The target was a group-specific protein from Bacillaceae: MFDLEALKEMRRQADEISYACMSRQFFRDEKSLKQALDHICRTLGMFTDMEIKKLKGENIPYDPQSYMRGRMSLAYNAVMNSQEDDQYPA

The starting design was a 90-residue minibinder: MEEELEELEEAEEELEEAAEGGDDDKDEIRVLQYAIIFLAKAFKILFDLYEEVLDDGGDGETYRRFVERVIERIIRVIRLVREFRRRRRG

Folding the sequences together gives this model.
Amino acid sequence: MFDLEALKEMRRQADEISYACMSRQFFRDEKSLKQALDHICRTLGMFTDMEIKKLKGENIPYDPQSYMRGRMSLAYNAVMNSQEDDQYPA
Amino acid sequence: MEEELEELEEAEEELEEAAEGGDDDKDEIRVLQYAIIFLAKAFKILFDLYEEVLDDGGDGETYRRFVERVIERIIRVIRLVREFRRRRRG
Repeated sequence: MFDLEALKEMRRQADEISYACMSRQFFRDEKSLKQALDHICRTLGMFTDMEIKKLKGENIPYDPQSYMRGRMSLAYNAVMNSQEDDQYPA
Repeated sequence: MEEELEELEEAEEELEEAAEGGDDDKDEIRVLQYAIIFLAKAFKILFDLYEEVLDDGGDGETYRRFVERVIERIIRVIRLVREFRRRRRG
């Protein structure tokens, strides 16, 4: 069950992740990108499983919102921390 | 909506081209970046569609068809990325 605030937060995070990857990305750490990808894939896997179950008329036995919000936050942090590897001379 | 799906298709094509490149670390980073961009765009579409169902319900069958199209593309991309990463590992 998704509330509107959780959807907006995850949508914003997805938008910022996409923008970071499309803009002037300097990703030194391949591991950070792999972590972000893993979290995003697991989020989409949960959402996809939920939608498949709905199409088949099956029950959804767990809380996909809580799982997906946690994974999206981890993906967001992984992408943004890779940008922090850019040394800023301050 | 249809314009967003075209953008998703373009992102998938770029990912497929990057996965065919075959160079080492640079190509893997590009594949990871393009995969993240694709998945983030797919999330935005799915969240927008889900939000529309929550708001007014409208014609749920039409929205479900769009969700199915996006999910099928997500599944293809996830498999492509897993195949690419599997080849690099071993």

The site was a largely helical surface, with hydrophobic residues such as Leu37, Ile40, Leu44 and Phe47 bordered by charged ones such as Arg11, Asp15 and Lys34. The binder met it with its second and third helices. All structures and outcomes here came from computation, not experiment.

Each trial modified the reference, the best design so far. Throughout, mutated residues are the binder's and the residues they touch are the target's.

## Trial 1

Serine went in place of Lys44, tryptophan in place of Phe47, and histidine in place of Glu51. Lys44 and Glu51 had formed salt bridges with Asp15 and Arg11, while Phe47 lay against Met10, Arg11 and Met68. The variant was predicted to engage the target less strongly than the reference. It could not be placed reliably; lost charge pairing or tryptophan's bulk may have contributed.

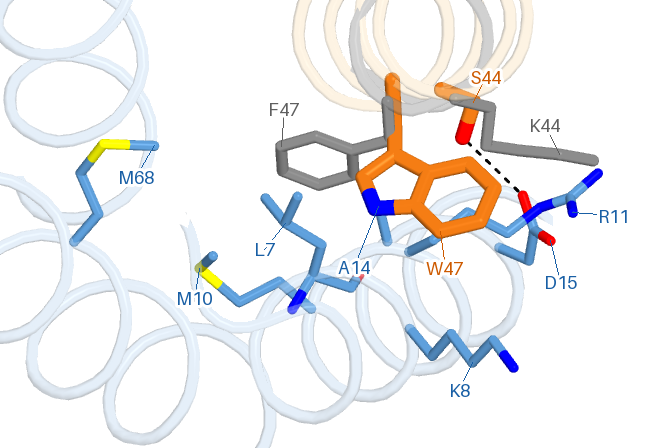
Tryptophan at 47 and serine at 44 near target Arg11 and Asp15, with old side chains gray, new ones orange and target residues blue. These views use one predicted model apiece and draw its polar contacts as dashes; a bond that most other predictions lack is treated as absent in the text.

## Trial 2

Leucine went in place of Phe43, which touched Ile40, Thr43, Leu44 and Met72, and isoleucine in place of Val67, beside Glu51. Much stronger binding was expected, and this became the reference. Leu43 kept all those partners except Ile40, while Ile67 reached Phe47. Either mutation may have improved the hydrophobic fit.

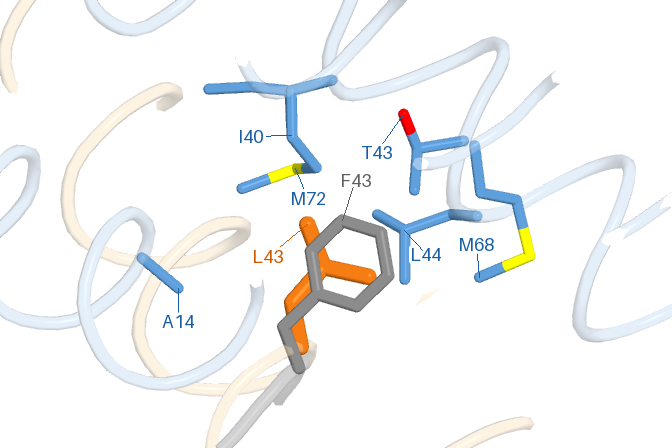
Leucine at 43 among target Thr43, Leu44 and Met72.

## Trial 3

Lysine went in place of Leu39, asparagine in place of both Phe47 and Tyr50, and valine in place of Ile74. The aliphatic residues had touched Leu44, and both rings Leu7. For predicted binding, this was a large step backward. No dependable arrangement emerged, probably because polar groups suited these hydrophobic surfaces poorly.

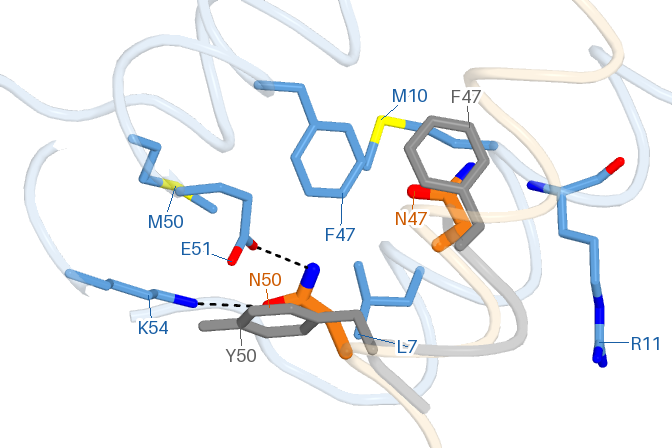
Asparagines at 47 and 50 near target Leu7, Met10 and Phe47.

## Trial 4

Tryptophan went in place of Ile37, which touched Cys21 and Met22, and isoleucine in place of Leu46, against Phe47. The variant ranked about level in predicted binding, so the reference stayed. Trp37 lost Cys21 but hydrogen-bonded to Ser18, perhaps an even trade, and Ile46 retained Phe47.

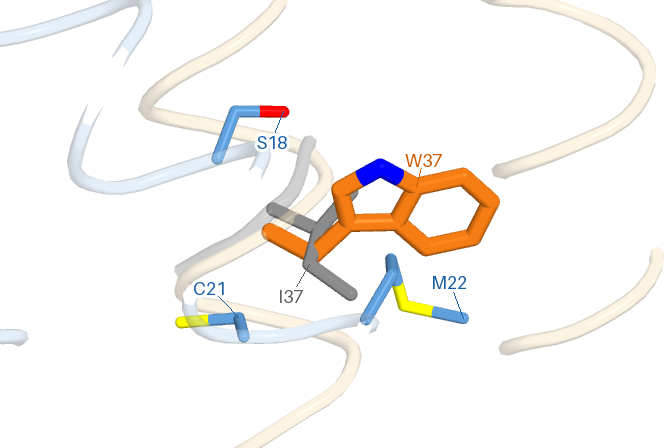
Tryptophan at 37 beside target Ser18, Cys21 and Met22.

## Trial 5

Methionine went in place of Ile36, lysine in place of Leu39, leucine in place of Arg64, and glutamine in place of Ile71. The first two had shared Ile40; Arg64 grazed Leu55, and Ile71 touched Thr48. Modelled engagement was far weaker, with no trustworthy placement. Lys39 recurred from trial 3, making a buried charge a plausible but unproven cause.

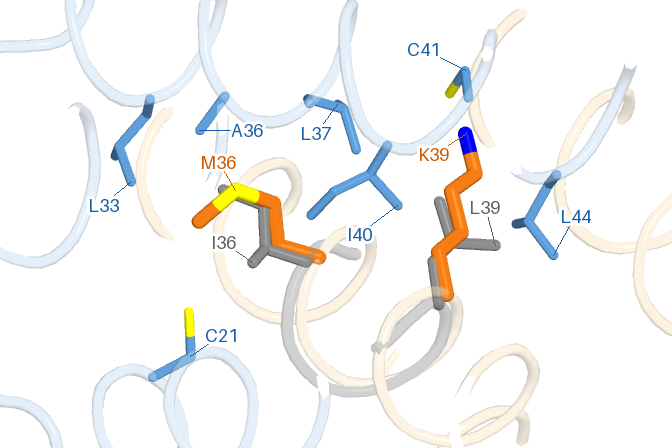
Methionine at 36 and lysine at 39 near target Leu37, Ile40 and Leu44.

## Trial 6

Arginine went in place of Gln33, isoleucine in place of Glu51, and glutamate in place of Asp55. Gln33 had hydrogen-bonded to the backbone of Cys21 and Arg24, Glu51 paired with Arg11, and Asp55 had no steady partner. Stronger binding was expected, making this the reference. Arg33 bonded to the backbone of Cys21 and Ser23, Ile51 nestled against Leu4, Leu7, Lys8 and Arg11, and the longer Glu55 paired with Lys8. Together, these apparently outweighed the lost salt bridge.

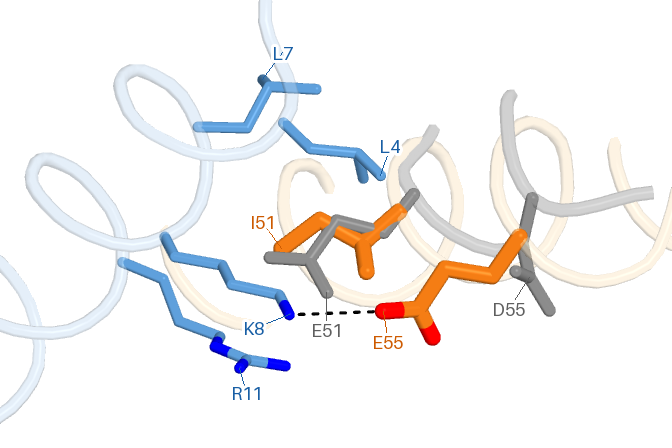
Isoleucine at 51 and glutamate at 55 near target Leu4, Lys8 and Arg11.

## Trial 7

Valine went in place of Ile36, threonine in place of Ile67, and leucine in place of Ile71. Ile36 had touched Cys21, Leu33 and Leu37, Ile67 met Phe47, and Ile71 brushed Thr48. Predicted binding neither gained nor lost, leaving the reference unchanged. Val36 lost Leu33 and Thr67 lost Phe47, perhaps offset by new contacts nearby.

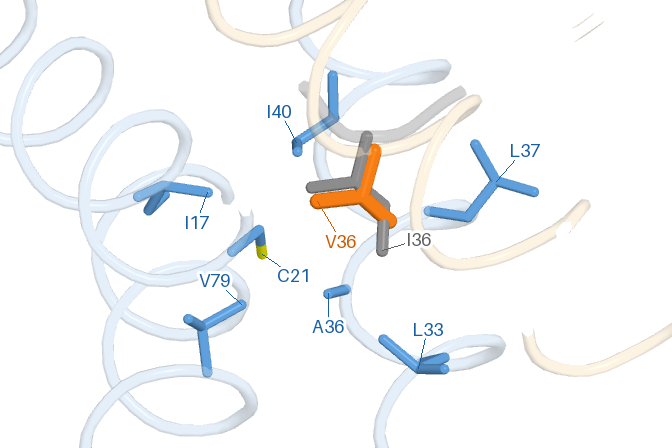
Valine at 36 near target Cys21, Leu33 and Leu37.

## Trial 8

Glutamine went in place of Arg33, the backbone-bonding residue; valine in place of Leu39, against Ile40 and Leu44; and phenylalanine in place of Leu54, against Leu4. The variant ranked below the reference in predicted binding. Val39 and Phe54 kept those partners, but Gln33 lost the Ser23 hydrogen bond, one possible explanation.

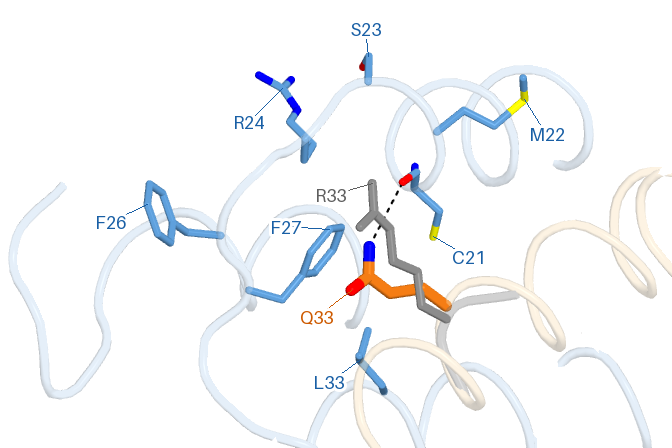
Glutamine at 33 near target Cys21, Ser23 and Phe26.

## Trial 9

Threonine went in place of Asp48, which paired with Arg11, and isoleucine in place of Leu54, against Leu4. The variant was predicted to engage about as strongly as the reference, which stayed. Ile54 kept Leu4 and Thr48 only skimmed Arg11, suggesting that this salt bridge was dispensable.

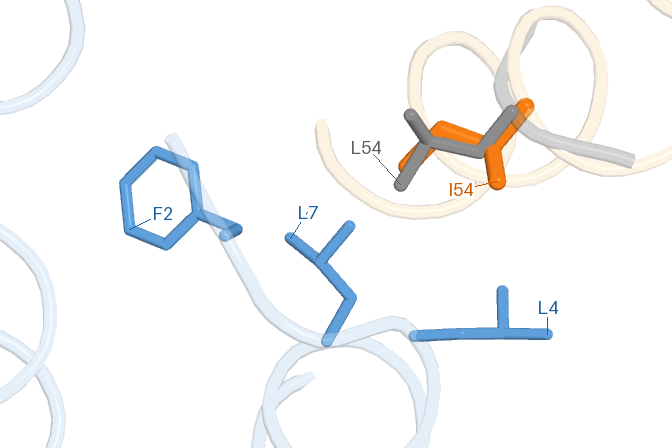
Isoleucine at 54 near target Phe2, Leu4 and Leu7.

## Trial 10

Leucine went in place of both Lys41 and Ile71, tyrosine in place of Asp48, and alanine in place of Ile74. These had touched Met22, Thr48 (faintly), Arg11 and Leu44, respectively. Stronger binding was expected, and the variant became the reference. Leu41 added Ser18, Tyr48 lay against Arg11, Leu71 reached Phe47 and Glu51, and Ala74 kept Leu44. The binder's Leu43 also gained Ile40 and Phe47, suggesting that the helices sat more snugly.

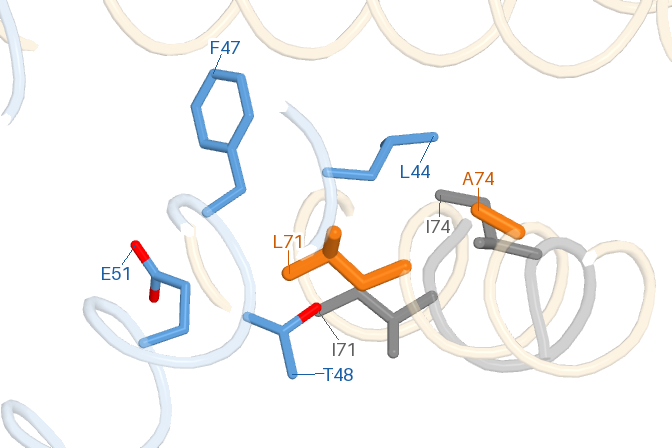
Leucine at 71 and alanine at 74 near target Leu44, Phe47 and Glu51.

## Trial 11

Valine went in place of Ile36, again facing Cys21, Leu33 and Leu37, and leucine in place of Val81, which grazed Leu37. In predicted binding, this was a step backward. Leu81 met Leu37 more fully, but the binder's Leu39 lost Ile40 and Leu44. Since trial 7 tolerated Val36, the cause may have been Leu81 or the changed surroundings.

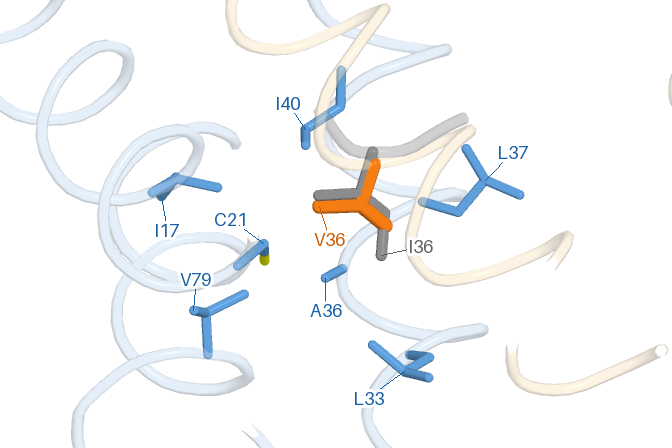
Valine at 36 near target Leu33, Leu37 and Ile40.

## Trial 12

Leucine went in place of Lys44, lysine in place of Leu46, arginine in place of Leu54, and alanine in place of Ile75. Their partners had been Asp15, Phe47, Leu7 and, marginally, Thr48. Against the reference, predicted binding ranked lower. Arg54 bonded to the Phe2 backbone, but the Asp15 salt bridge vanished and Lys46 brought charge against Phe47, both plausible costs.

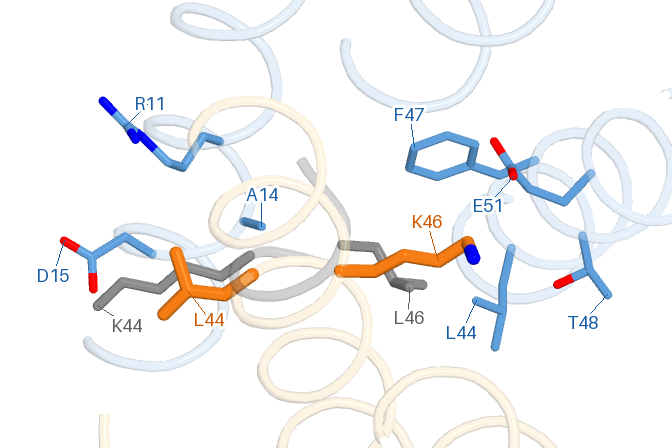
Leucine at 44 and lysine at 46 near target Asp15 and Phe47.

## Trial 13

Aspartate went in place of Ala35, against Leu37, and tyrosine in place of Arg64, which skimmed Glu51 and Leu55. The variant was predicted to engage far less strongly. Tyr64 remained peripheral, whereas Asp35 pressed a carboxylate against Leu37, the likelier problem because burying charge is costly.

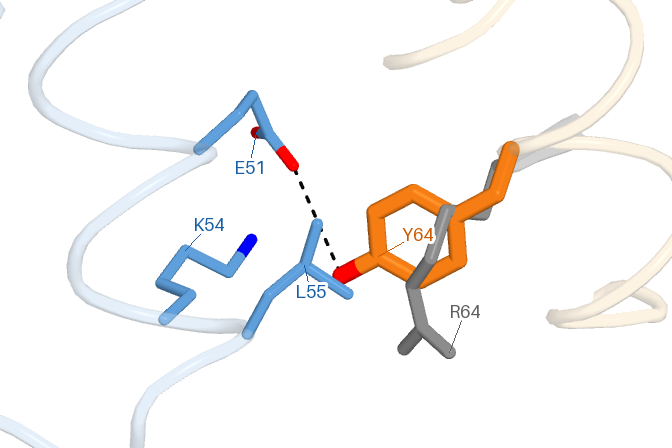
Tyrosine at 64 near target Glu51, Lys54 and Leu55.

## Trial 14

Arginine went in place of both Leu46, against Phe47, and Glu68, which brushed Leu55. Much weaker binding was expected. Arg68 had no steady partner. Arg46 kept Phe47 and paired with Glu51, but the binder's Leu39 and Leu43 lost hydrophobic contacts, suggesting that the salt bridge came at the expense of packing.

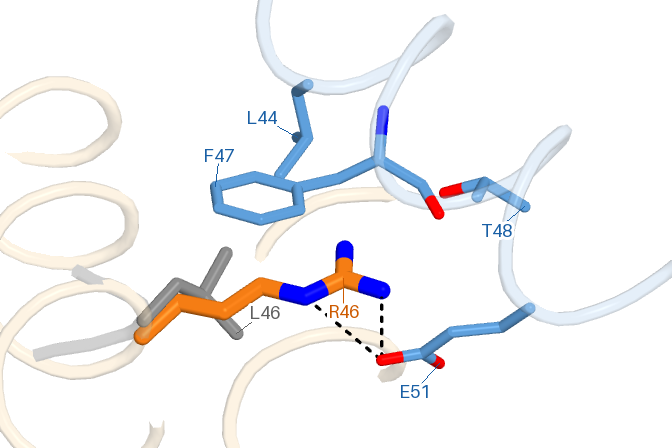
Arginine at 46 near target Phe47 and Glu51.

## Trial 15

Proline went in place of Leu39, phenylalanine in place of Leu41, and tyrosine in place of Glu68. Leu39 had touched Ile40 and Leu44, Leu41 met Ser18 and Met22, and Glu68 grazed Leu55. Predicted binding took a large step backward. Tyr68 gained packing, but Pro39 lost Leu44 and Phe41 lost Met22. Proline, lacking a backbone NH, may have distorted the helix.

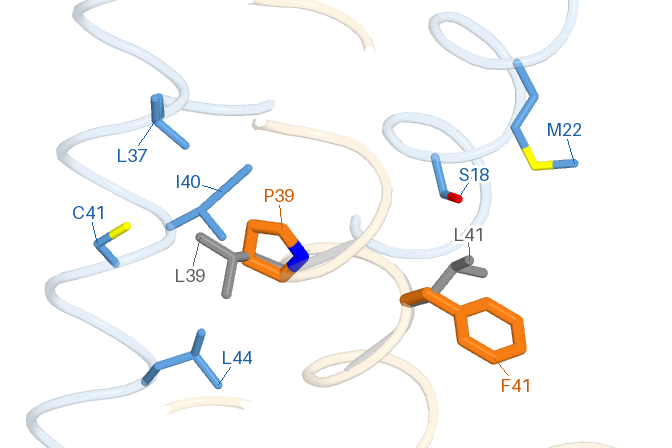
Proline at 39 and phenylalanine at 41 near target Ser18, Met22 and Ile40.

## Trial 16

Phenylalanine went in place of Leu32, against Leu33 and Lys34, and alanine in place of Leu46, against Phe47. The variant ranked below the reference in predicted binding. Phe32 added Glu30 and Leu37, but Ala46 scarcely reached Phe47, perhaps leaving a gap.

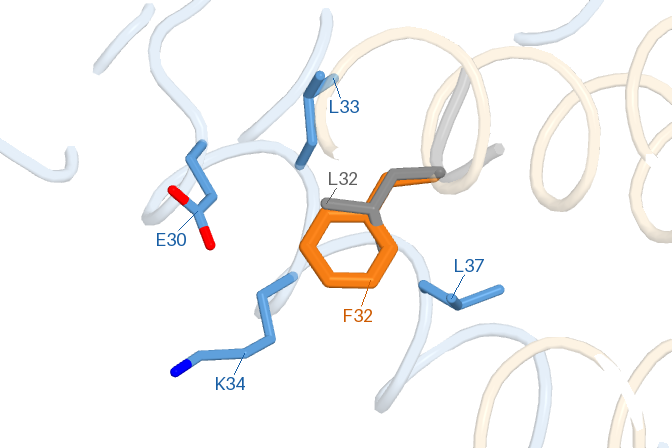
Phenylalanine at 32 near target Glu30, Leu33, Lys34 and Leu37.

## Trial 17

Methionine went in place of Glu28, alanine in place of Lys44, and lysine in place of Arg85. Glu28 and Lys44 had paired with Lys34 and Asp15, while Arg85 sat against the like-charged Lys34. Modelled engagement was weaker than the reference's. Met28 touched Glu30 and Lys85 had no steady partner; losing both salt bridges probably outweighed any relief from repulsion.

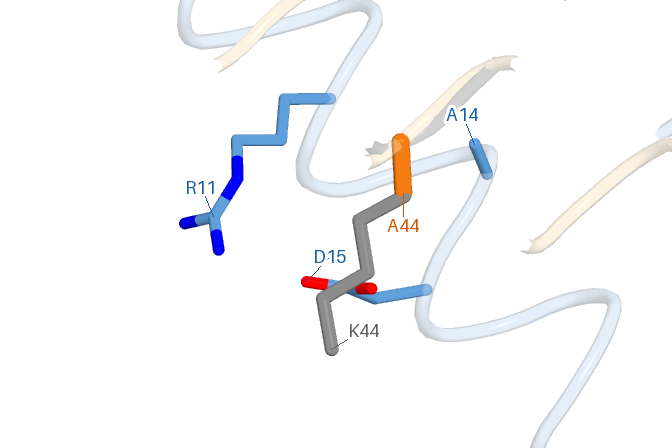
Alanine at 44 near target Arg11, Ala14 and Asp15.

## The final design

The best design came from trial 10, retained the mutations of trials 2 and 6, and was predicted to bind far better than the start: MEEELEELEEAEEELEEAAEGGDDDKDEIRVLRYAIIFLALALKILFYLYIEVLEDGGDGETYRRFIERVLERAIRVIRLVREFRRRRRG

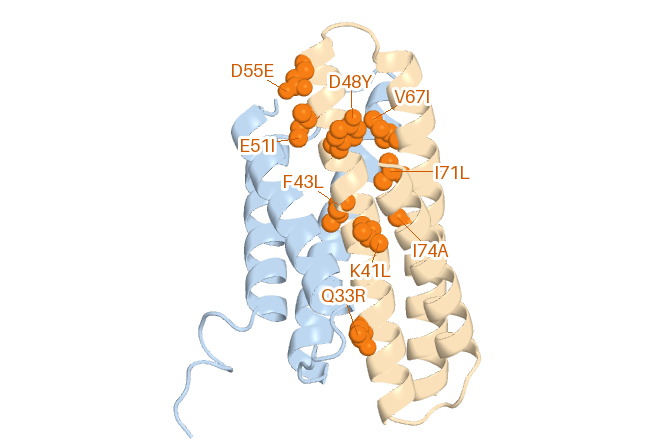
The final complex, with the target pale blue, the binder pale orange and changed side chains as orange spheres.

Although mutations were never tested singly, the predictions favored a hydrophobic second helix: leucines at binder positions 39 and 43 against target Ile40 and Leu44, leucine or isoleucine at 46 against Phe47, aromatics at 47 and 50, and isoleucine at 51 against Leu4 and Leu7. Leu41, Tyr48 and the third helix's Ile67, Leu71 and Ala74 accompanied further gains.

At the edges, they favored the binder's Arg33 bonding to target backbone and its Lys44 pairing with Asp15. They argued against charge at 35, 39 or 46, proline at 39, alanine at 46, and small polar replacements for the two aromatics.